User: A lone tryptophan, set in a helix, stands out at a site made mostly of strand and loop residues. The target is tRNA 5-methylaminomethyl-2-thiouridine synthase from Bradyrhizobium, possibly just one domain of it.

Target sequence: MPRYYFHFEGQQPHTDTTGESLLDDEAAWREAVRLSRDVEHALRPGDSWTLSVFDGTEPVFVLAMVTRRFR

Starting minibinder: GRRLLSKEEILRLAAEYGVSVDAAAMPADDPGDEWVLRRVLQKELNTAAVEEFLDRLEEAARERGMSAADIVEQLRQ

How are mutations in this binder judged?

Expert: Structures and outcomes alike are computed predictions, with nothing measured in a lab. Each variant is built on the running best, initially the starting design, and compared with it.

User: What does V36Q do, in the binder's second strand?

Expert: Predicted affinity decreases. Neither version has a reliable placement on the target, so contacts cannot explain why. Valine generally suits a strand better than glutamine does, which may contribute.

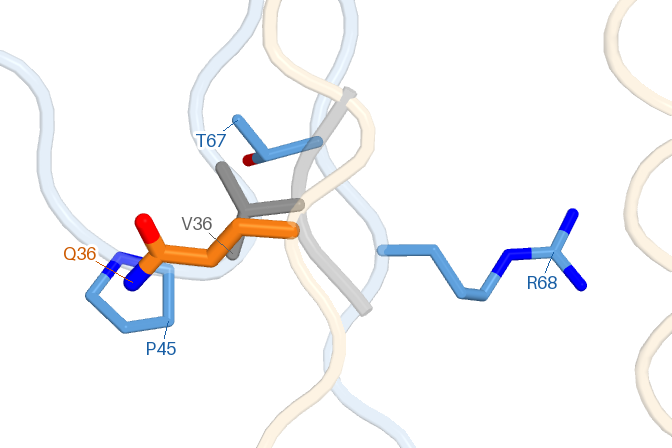
Binder mutation V36Q, with the old side chain in gray, the new one in orange, and target residues P45, T67 and R68 in blue. The close-ups each come from a single predicted structure, whose polar contacts are dashed; some don't hold up in repeat predictions, and the text doesn't count them.

User: And E44L, in a binder loop?

Expert: This variant is less likely to bind, by the model. It trades a negative charge for a hydrophobic side chain, but the docking is uncertain before and after, leaving the cause open.

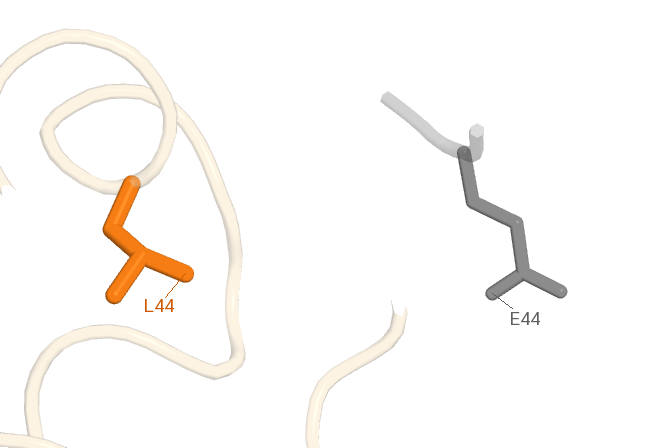
E44L, with the old binder laid onto the new pose and no target residue near enough to draw.

User: What about W35E+Q42V, both in the second strand?

Expert: The pair is predicted to be damaging. A large aromatic becomes an acid and an amide becomes a small hydrophobe. There is still no dependable interface to inspect, and neither mutation can be blamed separately.

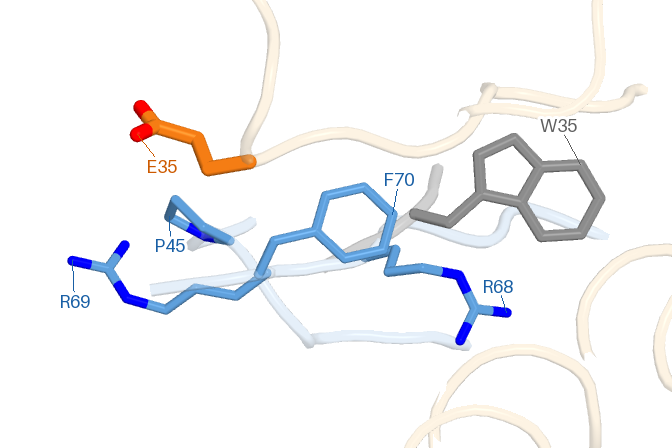
W35E beside target P45, R68, R69 and F70, with the old binder laid onto the new pose.

User: How does the loop mutation L45R fare?

Expert: It is expected to give a weaker binder. With either leucine or the charged arginine, the model cannot settle where the binder sits, so there is no structural explanation. The starting design remains the running best.

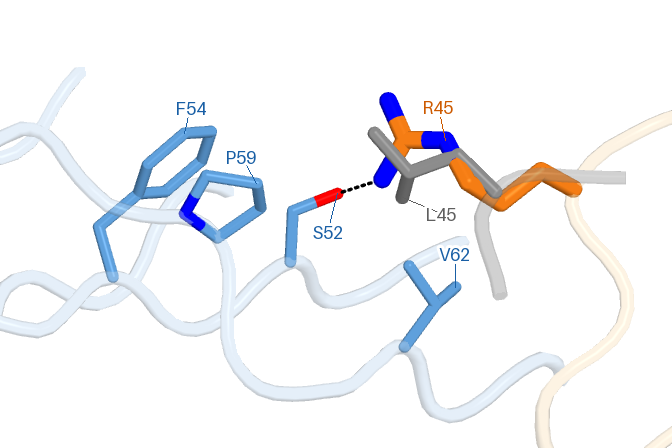
L45R with target S52, F54, P59 and V62.

User: What happens with R38F, in the second strand?

Expert: Predicted affinity increases greatly, and this variant becomes the running best. Where the arginine version has no trustworthy pose, binder F38 makes a backbone hydrogen bond with target V66 and rests against target R68 and F70. A plausible reading is that arginine is repelled by target R68, whereas a phenyl ring can lie along that side chain and meet the aromatic F70, helping the binder's strand pair with the target's.

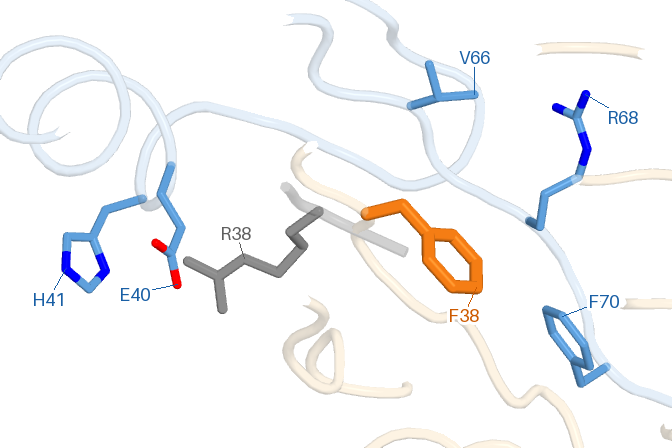
R38F among target E40, H41, V66, R68 and F70.

User: And F38Q at that same position?

Expert: The variant is far less likely to bind, by the model. The arrangement in which binder F38 meets target V66, R68 and F70 gives way to an uncertain one. Since glutamine is neutral, removing arginine's charge seems insufficient, and the ring's packing probably matters.

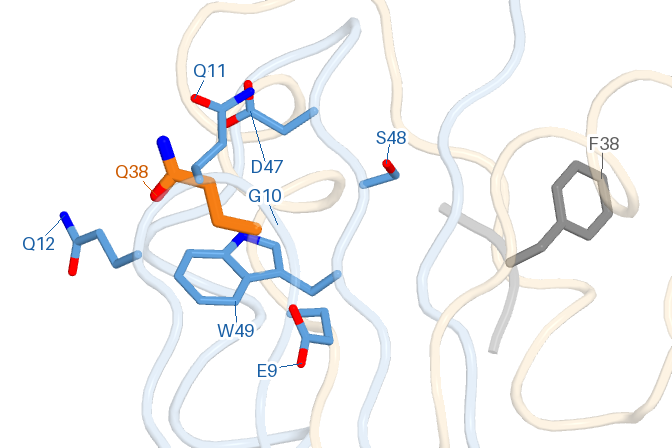
F38Q, laid onto the earlier design's pose, with target residues including E9, Q11, D47 and W49.

User: What does V40R do, further along the strand?

Expert: It is predicted to be severely damaging. Binder V40 shares a backbone hydrogen bond with target A64, while the arginine variant has no reliable docking. Arginine has the same backbone groups, so its length, charge or weaker preference for strands may be responsible.

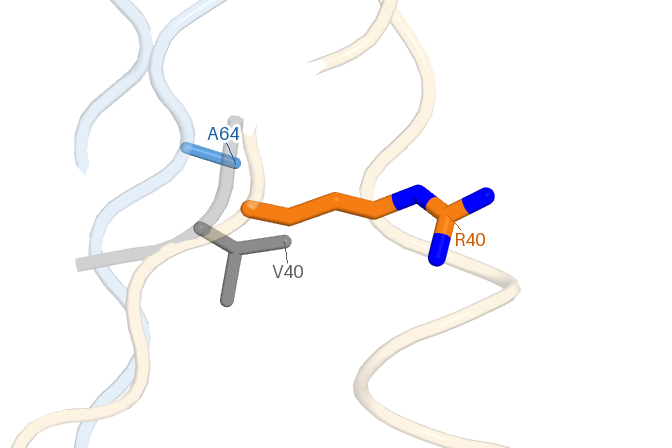
V40R next to target A64.

User: How about G32E+D55Y, in a loop and the second helix?

Expert: Together they are predicted to be tolerated, with no clear change, and they are not carried forward. Binder G32 grazes target R71 and binder D55 forms a salt bridge with target R68, while neither replacement holds a consistent contact. That salt bridge therefore looks dispensable, at least in this pairing.

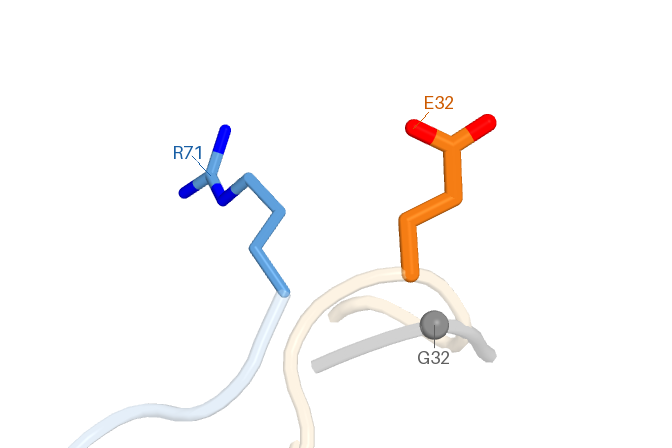
G32E near target R71.

User: What comes of D33F+E58K, also in a loop and the second helix?

Expert: Predicted affinity decreases sharply. Beforehand, binder D33 forms a salt bridge with target R69 and binder E58 lies against target F70; afterwards, the placement is unreliable. Removing two acids and adding a lysine probably suits this arginine-rich stretch poorly, though the two effects cannot be separated.

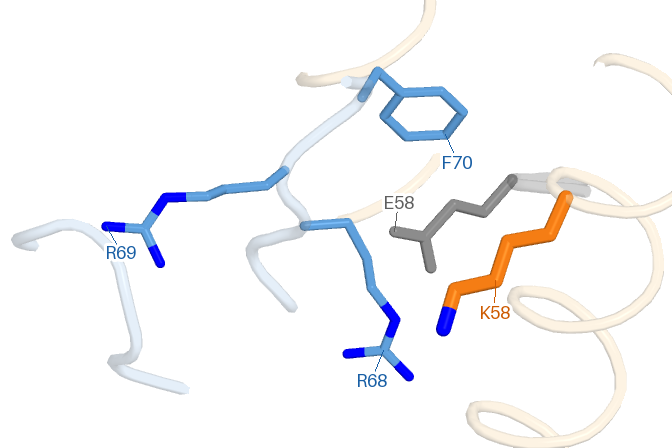
E58K, laid onto the earlier design's pose, with target R68, R69 and F70.

User: And L37E+K43Y, in the second strand and the loop after it?

Expert: A much weaker binder is expected. Binder L37 nestles against target E40 and M65, and binder K43 only brushes target V60, F61 and V62. The variant has no settled pose. Placing a glutamate beside target E40 could cause repulsion and sacrifice packing on the methionine, but the tyrosine may contribute too.

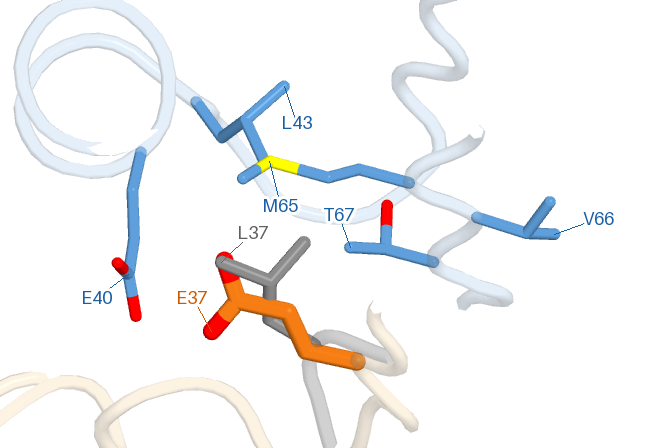
L37E with target E40, L43, M65, V66 and T67.

User: What about two loop mutations, D33Q+K43I?

Expert: By the model, binding becomes far less likely. The salt bridge from binder D33 to target R69 and the light contacts of binder K43 give way to uncertain docking. Both positions have changed only alongside another mutation, so it is unclear which charge, if either, matters.

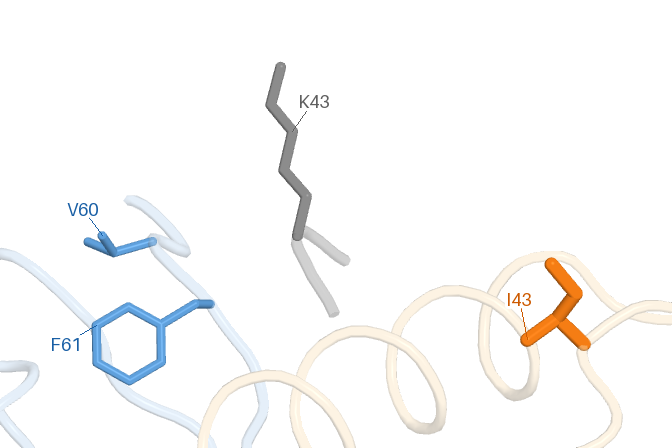
K43I, laid onto the earlier design's pose, with target V60 and F61.

User: How does E58R+A68D do, in the second and third helices?

Expert: This combination is predicted to be highly damaging. Binder E58 leans on target F70, which binder A68 just reaches, and the variant cannot be placed with confidence. An arginine near the target's own arginines may be unfavorable, as may an aspartate beside an aromatic ring.

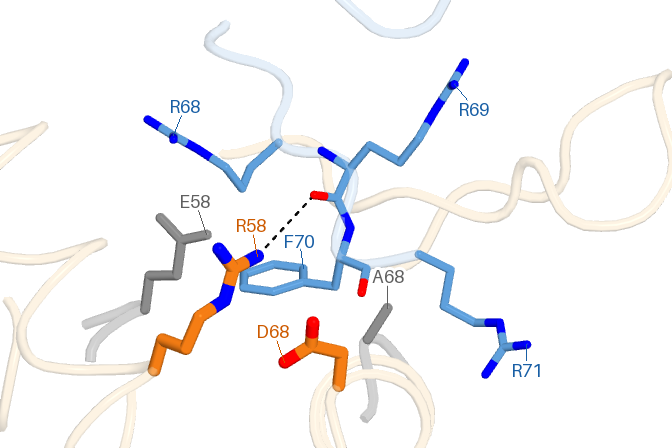
E58R+A68D with target R68, R69, F70 and R71.

User: What does Q42M do, at the end of the second strand?

Expert: It is expected to make a stronger binder, and it joins R38F in the running best. Glutamine and methionine both hydrogen-bond through the backbone to target V62 and pack against it. Methionine's nonpolar side chain is presumably the better partner for valine. Elsewhere, binder E51 gains a hydrogen bond to target R68 involving the backbone, which might also help.

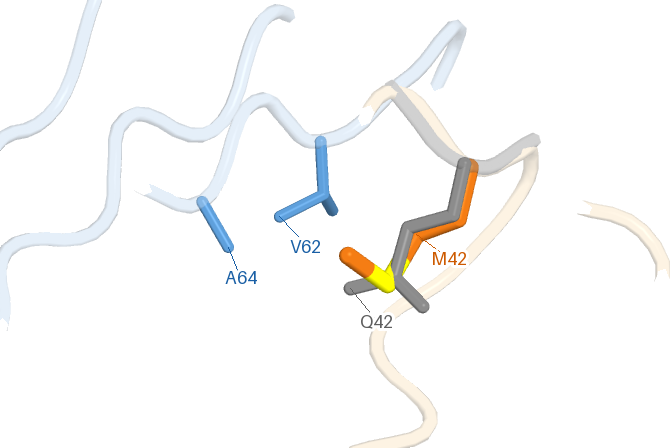
Q42M beside target V62 and A64.

User: And the same side chain two positions back, V40M?

Expert: Predicted affinity decreases steeply. The backbone pairing of binder V40 with target A64 is replaced by an unreliable pose. Methionine is uncharged, so charge cannot explain both this result and that of V40R. Both side chains are long and lack valine's branch next to the backbone, which points toward shape.

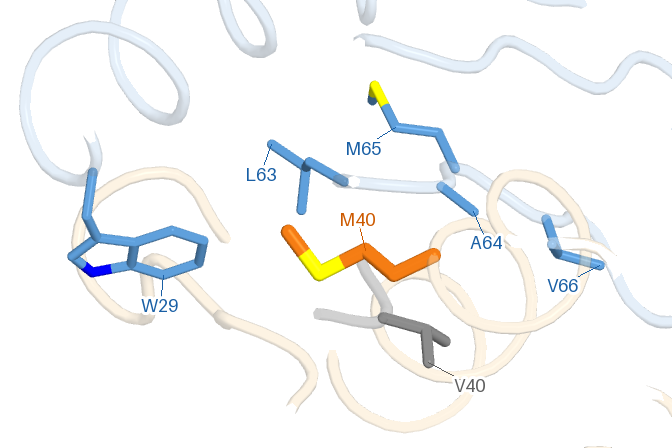
V40M, laid onto the earlier design's pose, with target W29, L63, A64, M65 and V66.

User: What about its neighbor, L41W?

Expert: Tryptophan is predicted to be tolerated, with about the same outcome as leucine, so the running best keeps L41. Leucine contacts target W29 and F61, while tryptophan contacts target W29 and L63. It appears to exchange one hydrophobic contact for another without net benefit.

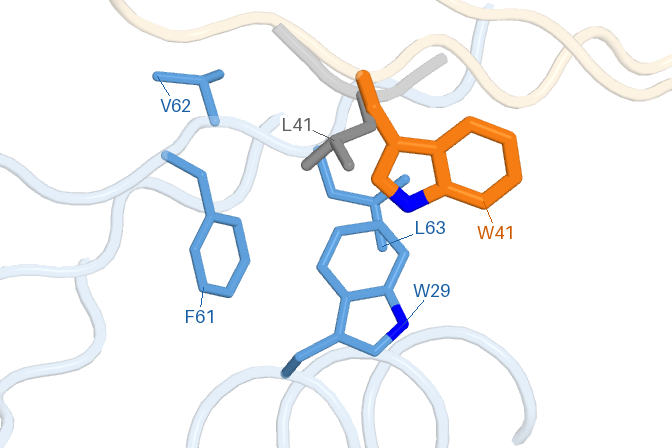
L41W with target W29, F61, V62 and L63.

User: How does G1H+V40I fare, at the N terminus and in the second strand?

Expert: The pair is predicted to be advantageous, and both mutations enter the running best. Binder position 1 has no lasting target contact either way. Binder I40 keeps the backbone hydrogen bond to target A64, and its valine-like branching fits the shape argument, though no variant isolates its effect. The bond from binder E51 to target R68 disappears, suggesting that it is not essential.

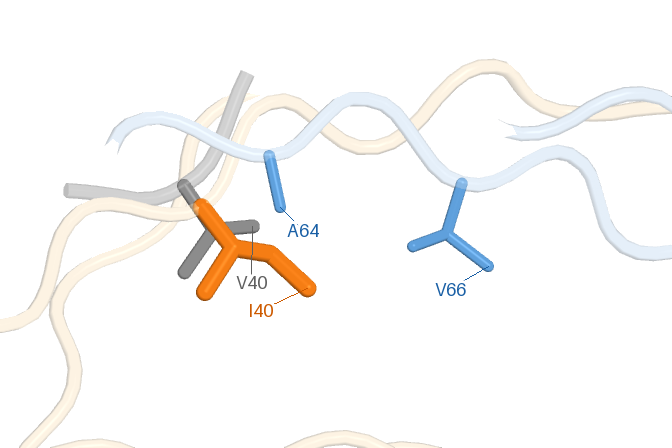
V40I beside target A64 and V66.

User: What happens with W35L+E58G, in the second strand and second helix?

Expert: The result is expected to be a far weaker binder. Binder W35 spreads over target P45, G46, T67, R68 and R69, whereas leucine no longer reaches G46 or R68. Binder E58 here has a salt bridge with target R68 and packs against target F70, but glycine merely skims that ring and may also loosen the helix. A salt bridge gained between binder D33 and target R69 apparently cannot compensate. Either mutation could account for most of the loss.

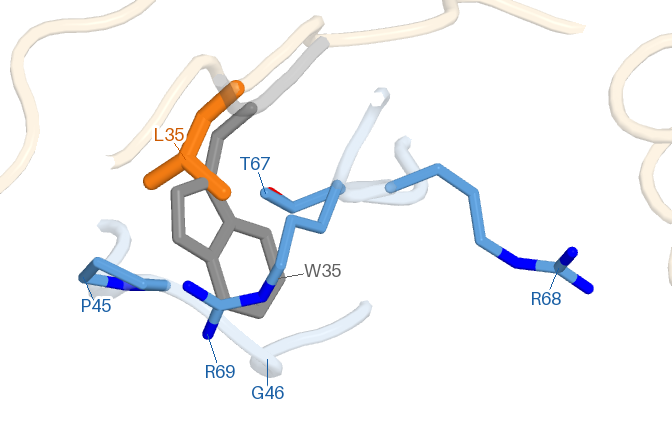
W35L with target P45, G46, T67, R68 and R69.

User: And the loop mutation D33E?

Expert: Predicted affinity is essentially unchanged, and the mutation is not kept. Aspartate makes only glancing contact with target R69 in the running best, while the longer glutamate settles against it with the same charge. Binder M26 also gains contact with target L43, so added contacts need not improve a prediction.

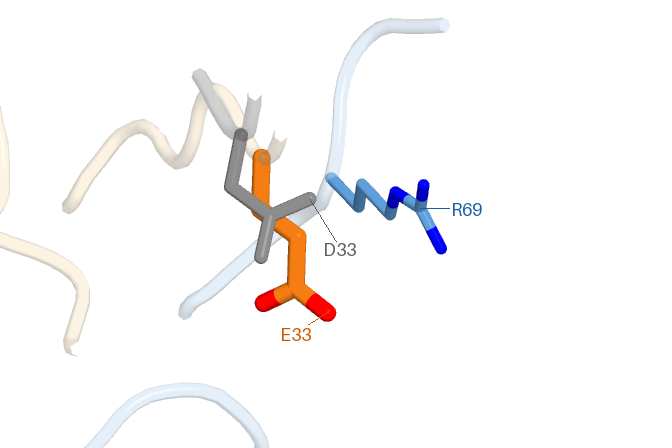
D33E next to target R69.

User: What does L41F do, in the second strand?

Expert: It makes the design much less likely to bind, by the model. Leucine's packing against target W29 and F61 gives way to an uncertain placement. Neither bulk nor aromaticity alone explains this, because the larger tryptophan is tolerated, and the contacts offer no answer.

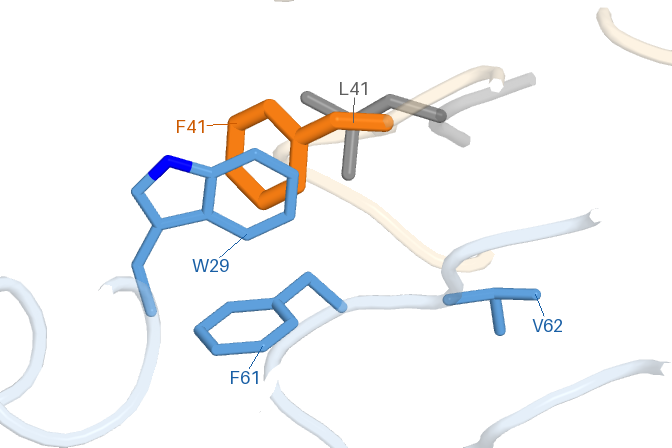
L41F with target W29, F61 and V62.

User: Which design is best overall?

Expert: It carries G1H+R38F+V40I+Q42M. Its interface is confidently predicted, and by the model it is far more likely to bind than the starting design.

Final sequence: HRRLLSKEEILRLAAEYGVSVDAAAMPADDPGDEWVLFRILMKELNTAAVEEFLDRLEEAARERGMSAADIVEQLRQ

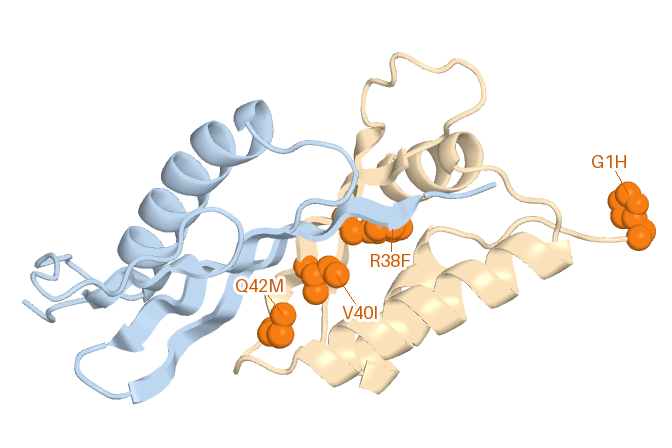
The whole final complex, with the target in pale blue, the binder in pale orange, and side chains that differ from the start as orange spheres.

User: What does this target want from a binder?

Expert: The predictions favor a strand running antiparallel to the target's, with binder positions 34, 36, 38, 40 and 42 making backbone hydrogen bonds to target F70, R68, V66, A64 and V62, respectively.

Along that strand, the clearest preference is for phenylalanine at binder position 38, against target R68 and F70. Methionine is favored over glutamine at 42, beside target V62, and position 40 appears to want a beta-branched hydrophobe, valine or isoleucine. At 41, either leucine or tryptophan suits target W29.

Evidence from paired mutations is less direct, but it supports keeping the binder's broad W35 ring over target P45 and G46, its hydrophobic L37 against target M65, and its acidic E58 near target R68 and F70. In the final model, binder R39 also forms a salt bridge with target E40, and binder L54 and I71 add packing from the helices, although no variant tests them.

The predictions disfavor arginine or glutamine at binder position 38, long flexible side chains at 40 and phenylalanine at 41. More tentatively, they argue against an acid at 37, a smaller residue at 35 and a positive charge at 58, close to the target's arginines.